# Antibody Fv variants against a Synechococcales UPF0033 domain-containing protein

Target, the UPF0033 domain-containing protein: MAVDKGVDEKVDGPESQRQVDPEASVDLRGTPCPVNFIRSRLKLETIAPGAWLQVDLDGGEPERMVSEGLRSEGHWVESSPLQNPISAAEAPAAVRLLIRRDGA

Starting Fv, with heavy (HC) and light (LC) chains each numbered sequentially: VH: QVQLVQSGAEVKKPGASVKVSCKAFGYTFNKRNIHWVRQAPGQGLEWVGWIHPKNGATNYAQKFQGRVTMTRDTSISTAYMELSRLRSDDTAVYYCARRGSGEEGLGIWGQGTMVTVSS VL: DIQMTQSPSSVSASVGDRVTIACRASESIDYDLNWYQQRPGKAPQLLIYAASNLASGVPSRFSGSGSGTDFTLTINSLQPEDFATYYCQQRSSTSRTFGGGTKLEIK

Folding the sequences together gives this model.
């Protein structure tokens, strides 16, 4: 009998509770543009359309460029801080993107 | 309880086709890929492909392109794998599996379906 | 396809031993390496994902390490239920591949 991992699927939307269960992940902190974008796209190709990818990135330019690039290709992208920012006015040092592959 | 239950053993002649079913219980069928993995007697594991049940998208190992078709019926939470033009080296146990929640590997497996191809 | 080579193909060990199993990829797969355990007559079970993360319910005597092309599964203080076949699998490409397996036998 298959072992249940103790996590049931939630009905909640991806934006409201961050309870998306991504099919794949990659840690691209410290990876410069555009390599971080290229690697994110390649990783998306390993999952089905409609599935989710998690990408950890440096904040600032990496977050902006990867998010904008993937959105322009038709994917849904949500970003949240991986660490508490020092202040609300500063960009977080690292972010987590949750990306739904929509542009098959 | 999350569970994948497969159809029973099949005996086929070379040149025939076989269709194995995998019925899902205890979770939202549309939300997880179903992978198919086979194992010939005394041999290792071989990945066949996956299907995304919500939209029917598939990805097959190159070895099986043109011979395998994966489908699903979302109304009964069931995935199917059909292998055509069978030959003796297709004799294997065929497993369906899905990713474990919060994990990047196949954490939940069906019991396996033995397919025997013999003259 | 990315080739996955496991070594050794079999190993004999006693309860309480420490066992190390190797897996090598033909090209870099970063951390996209899983380990599975298969007991005779049973479906495989996930042990390790992403090179080093224990799957739910897996005892801490199992550990995984490595990145790139060279990966290791380690079993500390071997137990009777650990005598099984172990497979690595890469998921770095769209076409997944398994290693050939390592059979762990009781000495």
């Amino acid at each position: 009998m298959a072992v249940d991992k103790g996590v049931d699927e939630k009905v909640d939307g991806p934006e409201s509770q961050r309870q998306v269960d991504p099919e794949a992940s990659v840690d691209l902190r410290g990876t410069p543009c555009p390599v971080n974008f290229i690697r994110s796209r390649l990783k998306l190709e390993t999952i089905a359309p409609g599935a989710w990818l998690q990408v950890d990135l440096d904040g600032g330019e990496p977050e902006r460029m990867v998010s904008e690039g993937l959105r322009s290709e038709g994917h849904w992208v949500e970003s949240s801080p991986l660490q508490n920012p020092i202040s609300a006015a500063e960009a977080p040092a690292a972010v987590r993107l949750l990306i739904r592959r929509d542009g098959a | 309880q999350v569970q994948l239950v497969q159809s029973g053993a099949e005996v086929k002649k070379p040149g025939a086709s076989v269709k194995v079913s995998c019925k899902a219980f205890g979770y939202t069928f549309n939300k997880r890929n179903i992978h198919w993995v086979r194992q010939a007697p005394g041999q290792g594991l071989e990945w066949v492909g996956w299907i995304h049940p919500k939209n029917g998208a598939t990805n097959y190992a190159q070895k099986f392109q043109g011979r395998v078709t994966m489908t699903r019926d979302t109304s009964i939470s069931t995935a199917y794998m059909e292998l055509s033009r069978l030959r003796s080296d297709d004799t294997a146990v065929y497993y369906c599996a899905r990713r474990g929640s919060g994990e990047e590997g196949l954490g939940i497996w069906g019991q396996g379906t033995m397919v025997t191809v013999s003259s | 396809d990315i080739q996955m080579t496991q070594s050794p193909s079999s190993v004999s060990a006693s309860v309480g031993d420490r066992v190390t199993i190797a897996c090598r990829a033909s090209e870099s797969i970063d951390y996209d390496l899983n380990w599975y355990q298969q007991r005779p007559g049973k479906a495989p079970q996930l042990l390790i994902y992403a090179a080093s993360n224990l799957a739910s319910g897996v005892p801490s005597r199992f550990s995984g390490s490595g990145s790139g092309t060279d990966f290791t599964l380690t079993i500390n203080s071997l137990q009777p239920e650990d005598f099984a076949t172990y497979y690595c699998q890469q998921r770095s490409s769209t076409s997944r591949t398994f290693g050939g397996g390592t059979k762990l036998e009781i000495k």

All structures and binding outcomes were computed rather than measured.

## Contacts around target E23 and E45–G50

Trial 1 changed N to S at HC position 33 in CDR-H1, where asparagine had hydrogen-bonded to target E23. Here the change greatly raised predicted binding, and the variant became the parent. Serine only grazed target E23 and A48, while LC R91 switched its hydrogen bonding from target E23 to T46. The smaller side chain may have let the Fv settle more favorably.

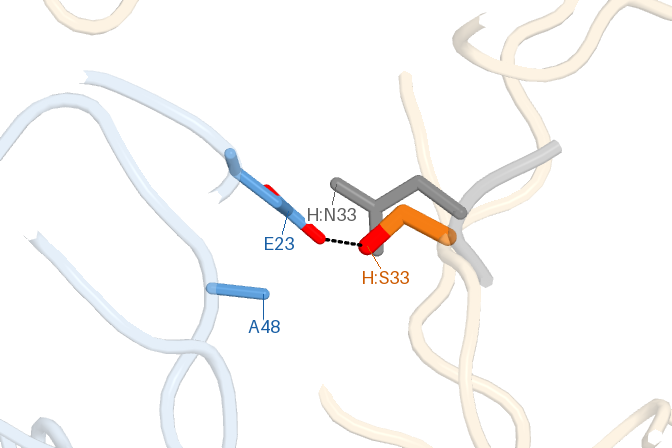
N (gray) to S (orange) at HC position 33, with target E23 and A48 in blue. The close-ups each come from a single predicted structure, whose polar contacts are dashed; the discussion ignores those that don't recur across predictions.

Trial 2 combined N to F at HC position 55 (CDR-H2) with S to H at LC position 93 (CDR-L3). Asparagine had bonded to the target P49 backbone, and serine had grazed target T46. Applied to this parent, the pair was predicted to be detrimental. Phenylalanine lay against target P49 and G50, perhaps a poor exchange for the hydrogen bond, while histidine remained peripheral.

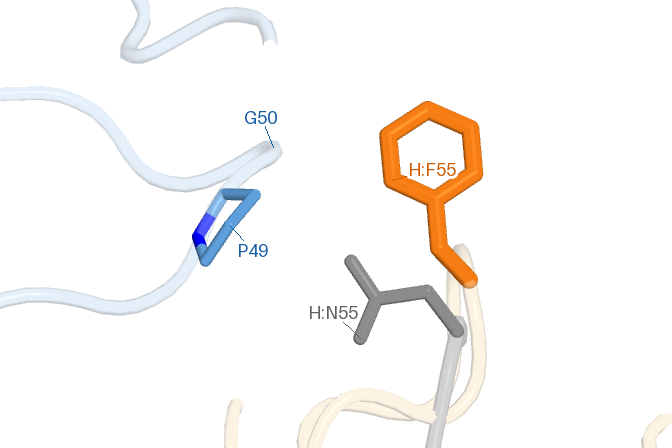
N to F at HC position 55, with target P49 and G50.

Trial 3 changed K to E at HC position 31, which lacked a stable contact, and T to P at LC position 94, which rested against target E45. Predicted binding afterward was improved, and both changes were carried forward. Glutamate brushed target R18, and proline kept the E45 contact. Better charge matching or a stiffer loop may have helped.

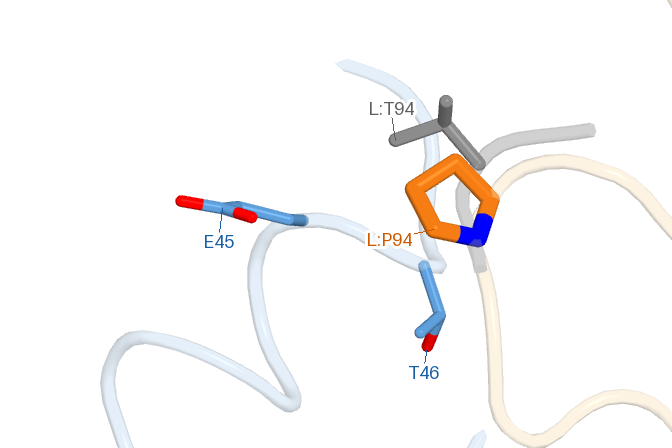
T to P at LC position 94, with target E45 and T46.

## The CDR3 loops at target D21 and T46

Trial 4 changed R to Q at HC position 99 and R to V at LC position 96. The HC arginine had formed a salt bridge with target D21 and bonded to the D21 and P22 backbone; the LC arginine had bonded to the target T46 backbone. Here the pair lowered modelled binding. Glutamine retained only packing against target E23, and valine disengaged, suggesting that the lost polar contacts mattered.

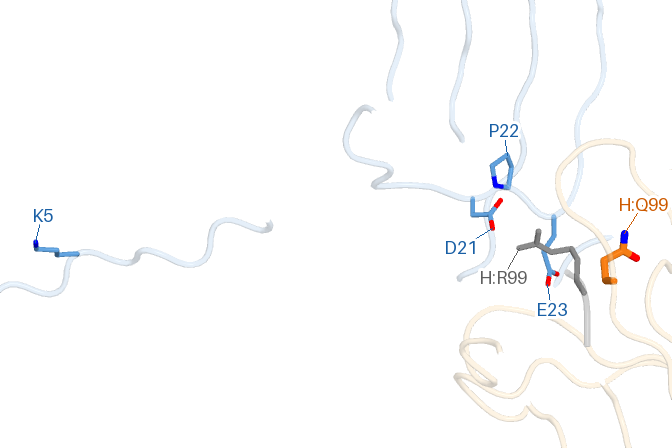
R to Q at HC position 99, with target D21, P22 and E23.

Trial 5 replaced the same arginines, R to Q at HC position 99 and R to H at LC position 96, and added G to F at HC position 102, whose backbone had bonded to target D21. The set was predicted to be strongly detrimental. Histidine kept the target T46 bond and phenylalanine made backbone bonds with target P22 and A24, but HC E104 lost its bonds to target S25. Losses at D21 and S25 probably outweighed the gains.

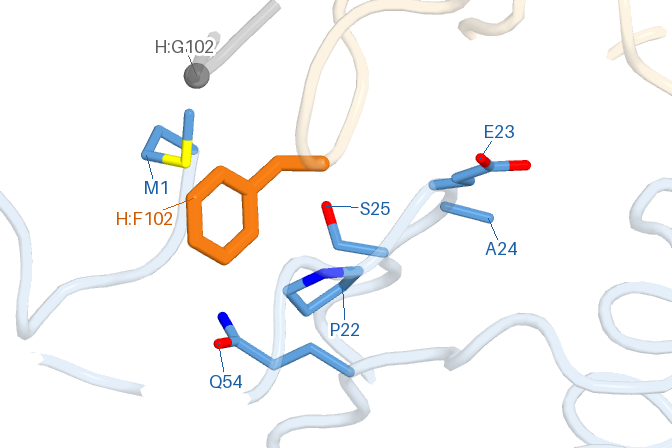
G to F at HC position 102 near target P22, A24 and S25, with the parent overlaid on the new pose.

Trial 6 changed R to E at LC position 91, where arginine had hydrogen-bonded to target T46 near the like-charged K43. Computed binding after this change was sharply reduced. Glutamate scarcely reached either residue, so removing the repulsion apparently did not repay the lost bonds.

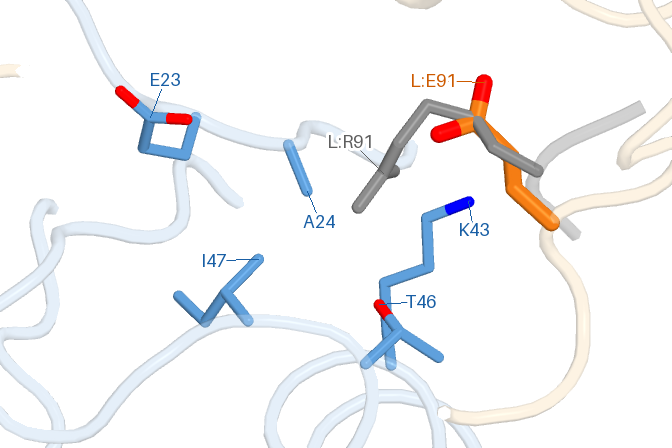
R to E at LC position 91, with target K43 and T46.

Trial 7 repeated R to E at LC position 91, adding N to T at HC position 30, which lacked a stable contact, and H to Y at HC position 52, which lay against target A48. Here the changes kept predicted binding roughly steady, and the parent stayed. Threonine remained unengaged, tyrosine extended to target G50 and A51, and HC R32 gained a salt bridge with target E23. These gains may have offset the arginine's loss.

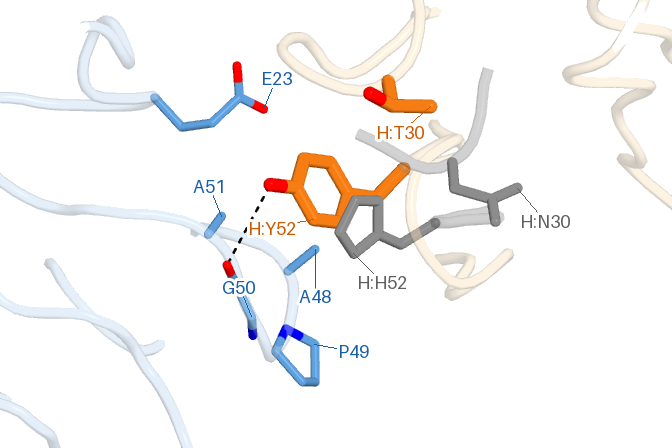
H to Y at HC position 52 and N to T at HC position 30, with target E23 and A48–A51.

Trial 8 changed R to D at LC position 91, again replacing a partner of target T46. This was predicted to be highly detrimental to binding. Aspartate made only glancing contact with target K43 and T46, and was probably too short to replace the bonds.

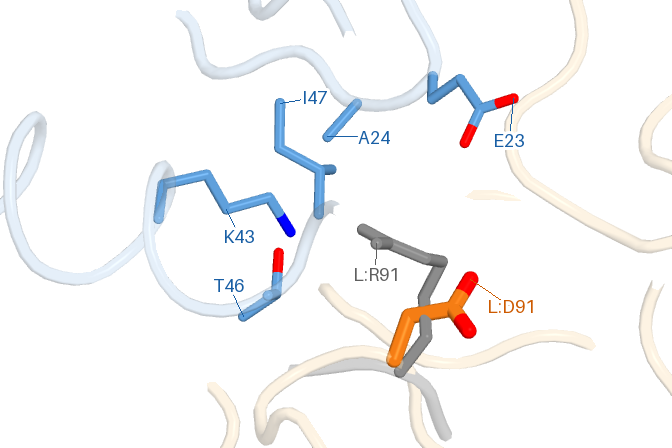
R to D at LC position 91, with target K43 and T46.

## The target strand at A24 and S25

Trial 9 changed E to R at HC position 104 in CDR-H3, where glutamate had touched target A24 and bonded to the S25 backbone and side chain. Expected binding afterward was much reduced. Arginine traded the S25 backbone bond for one to target P22, and LC R91 lost its bonds to target T46. Either loss could have contributed.

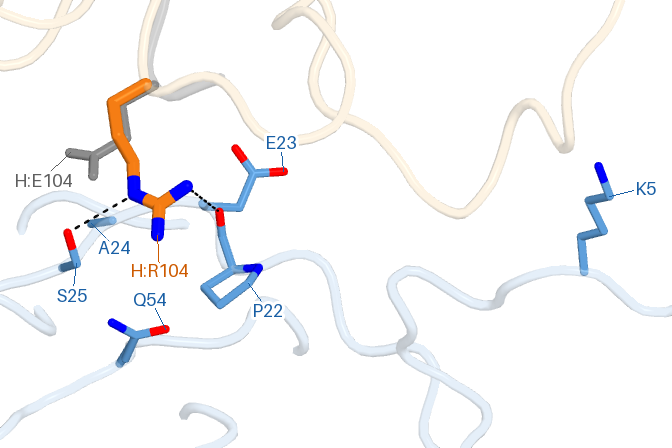
E to R at HC position 104, with target P22, A24 and S25.

Trial 10 made three HC changes: S to A at position 33, A to P at position 57 and E to F at position 104. The old residues had respectively grazed target E23 and A48, contacted P49 and bonded to S25. Together they were predicted to be detrimental. Alanine disengaged, proline kept its contact, and phenylalanine covered target P22–S25 without hydrogen bonds, suggesting that packing was an inadequate substitute.

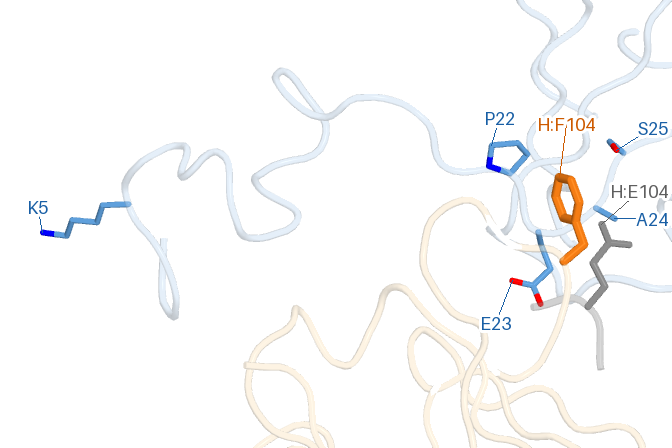
E to F at HC position 104, with target P22–S25.

## The target helix, strands and adjoining loops

Trial 11 changed H to Y at HC position 52, beside target A48; D to Q at LC position 30, salt-bridged to target R39; and S to D at LC position 92, marginally touching target T46. Here modelled binding held about steady, and the parent was retained. Tyrosine added packing with target G50 and A51, possibly balancing the lost salt bridge.

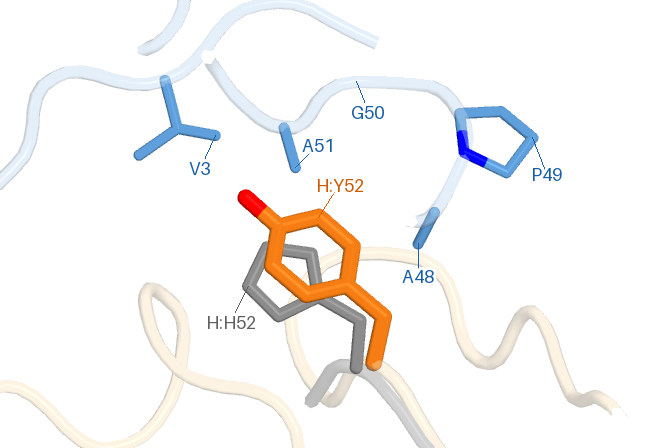
H to Y at HC position 52 near target A48–A51, with the parent overlaid on the new pose.

Trial 12 changed S to G at HC position 33, G to T at HC position 102 and R to Q at LC position 96. Serine had brushed target E23 and A48, and the others had bonded to target D21 and T46, respectively. The combination was predicted to be severely detrimental. No reliable pose emerged, so contacts could not explain the result.

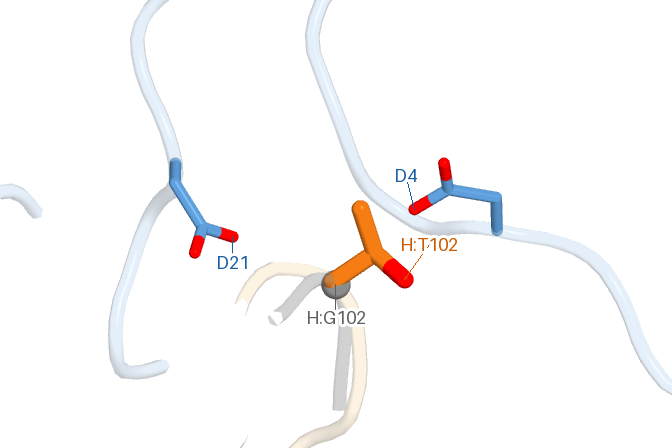
G to T at HC position 102 near target D4 and D21, with the variant overlaid on the parent's pose.

Trial 13 changed E to L at HC position 104, the partner of target S25. Predicted binding after the change was reduced. Leucine still touched target A24 but made no bonds to S25, and LC R91 again lost its bonds to target T46. The missing hydrogen bonds were a likely cause.

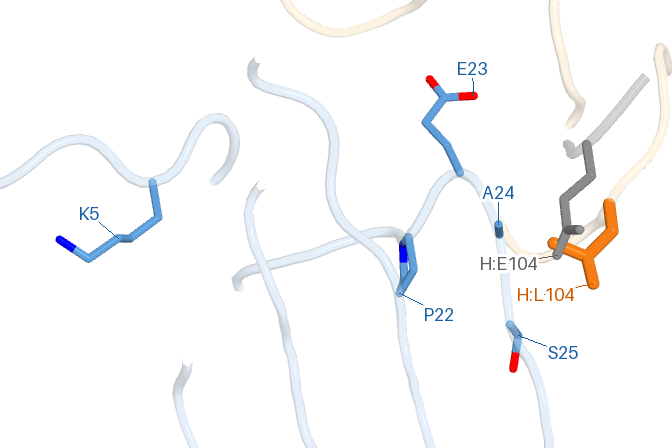
E to L at HC position 104, with target A24 and S25.

Trial 14 changed N to A at HC position 55, E to Q at HC position 104 and P to E at LC position 94, previously contacting target P49, A24–S25 and E45, respectively. Here the changes greatly lowered computed binding. The pose was too uncertain to support an explanation.

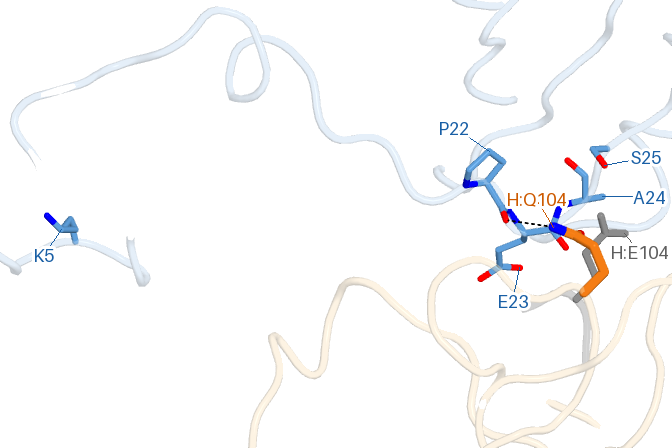
E to Q at HC position 104, with target A24 and S25.

Trial 15 combined H to Y at HC position 52, beside target A48; G to Q at HC position 100, without a stable contact; and R to E at LC position 91, bonded to target T46. The set was predicted to be beneficial and was kept. Tyrosine contacted target E23, A48, G50 and A51, and HC R32 gained bonds to the target D21 and P22 backbone. Glutamine remained unengaged and glutamate marginal, so tyrosine packing and the shifted pose plausibly helped, although no change was isolated as the cause.

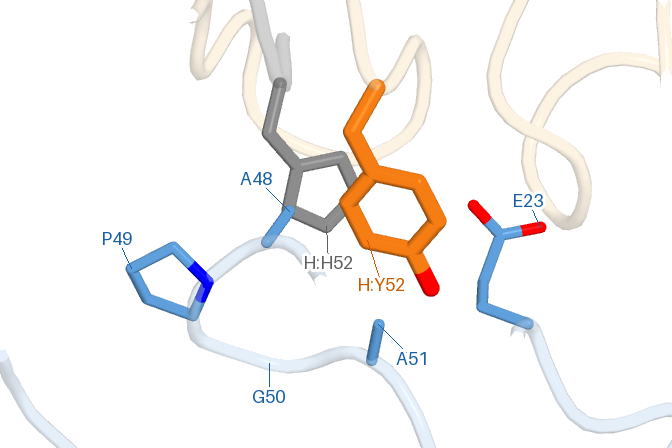
H to Y at HC position 52, with target E23 and A48–A51.

## The whole interface

The best design, from trial 15, carried HC E31, S33, Y52 and Q100 with LC E91 and P94, and was predicted to bind far better than the start.

Its sequence: VH: QVQLVQSGAEVKKPGASVKVSCKAFGYTFNERSIHWVRQAPGQGLEWVGWIYPKNGATNYAQKFQGRVTMTRDTSISTAYMELSRLRSDDTAVYYCARRQSGEEGLGIWGQGTMVTVSS VL: DIQMTQSPSSVSASVGDRVTIACRASESIDYDLNWYQQRPGKAPQLLIYAASNLASGVPSRFSGSGSGTDFTLTINSLQPEDFATYYCQQESSPSRTFGGGTKLEIK

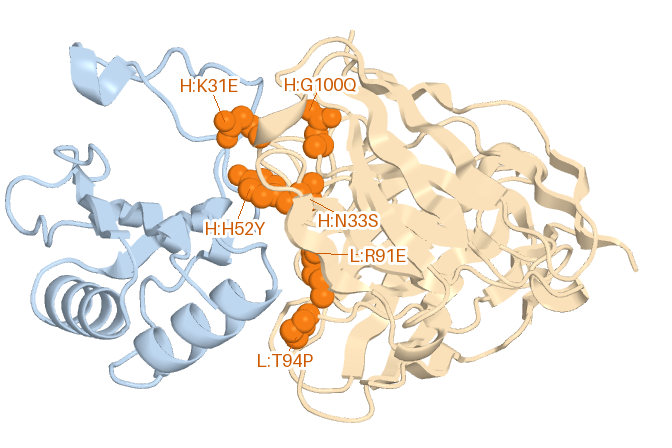
The final complex, with the target pale blue, the binder pale orange and side chains differing from the start as orange spheres.

The predictions favored polar partners along target D21–S25: arginines at HC 32 and 99 for the acidic loop, a small serine at HC 33, and glutamate at HC 104 for S25. Around target I47–A51, the favored design used aromatic HC W50 and Y52 and hydrogen-bonding HC N55. Along the helix, acidic LC D30 and D32 paired with target R39 and K43, LC P94 rested against target E45, and LC R96 bonded to target T46.

The predictions disfavored hydrophobic or positive residues at HC 104, replacing HC R99 and LC R96 together, and combinations that enlarged HC G102. An acid at LC 91 was costly alone and tolerated only in combinations containing HC Y52.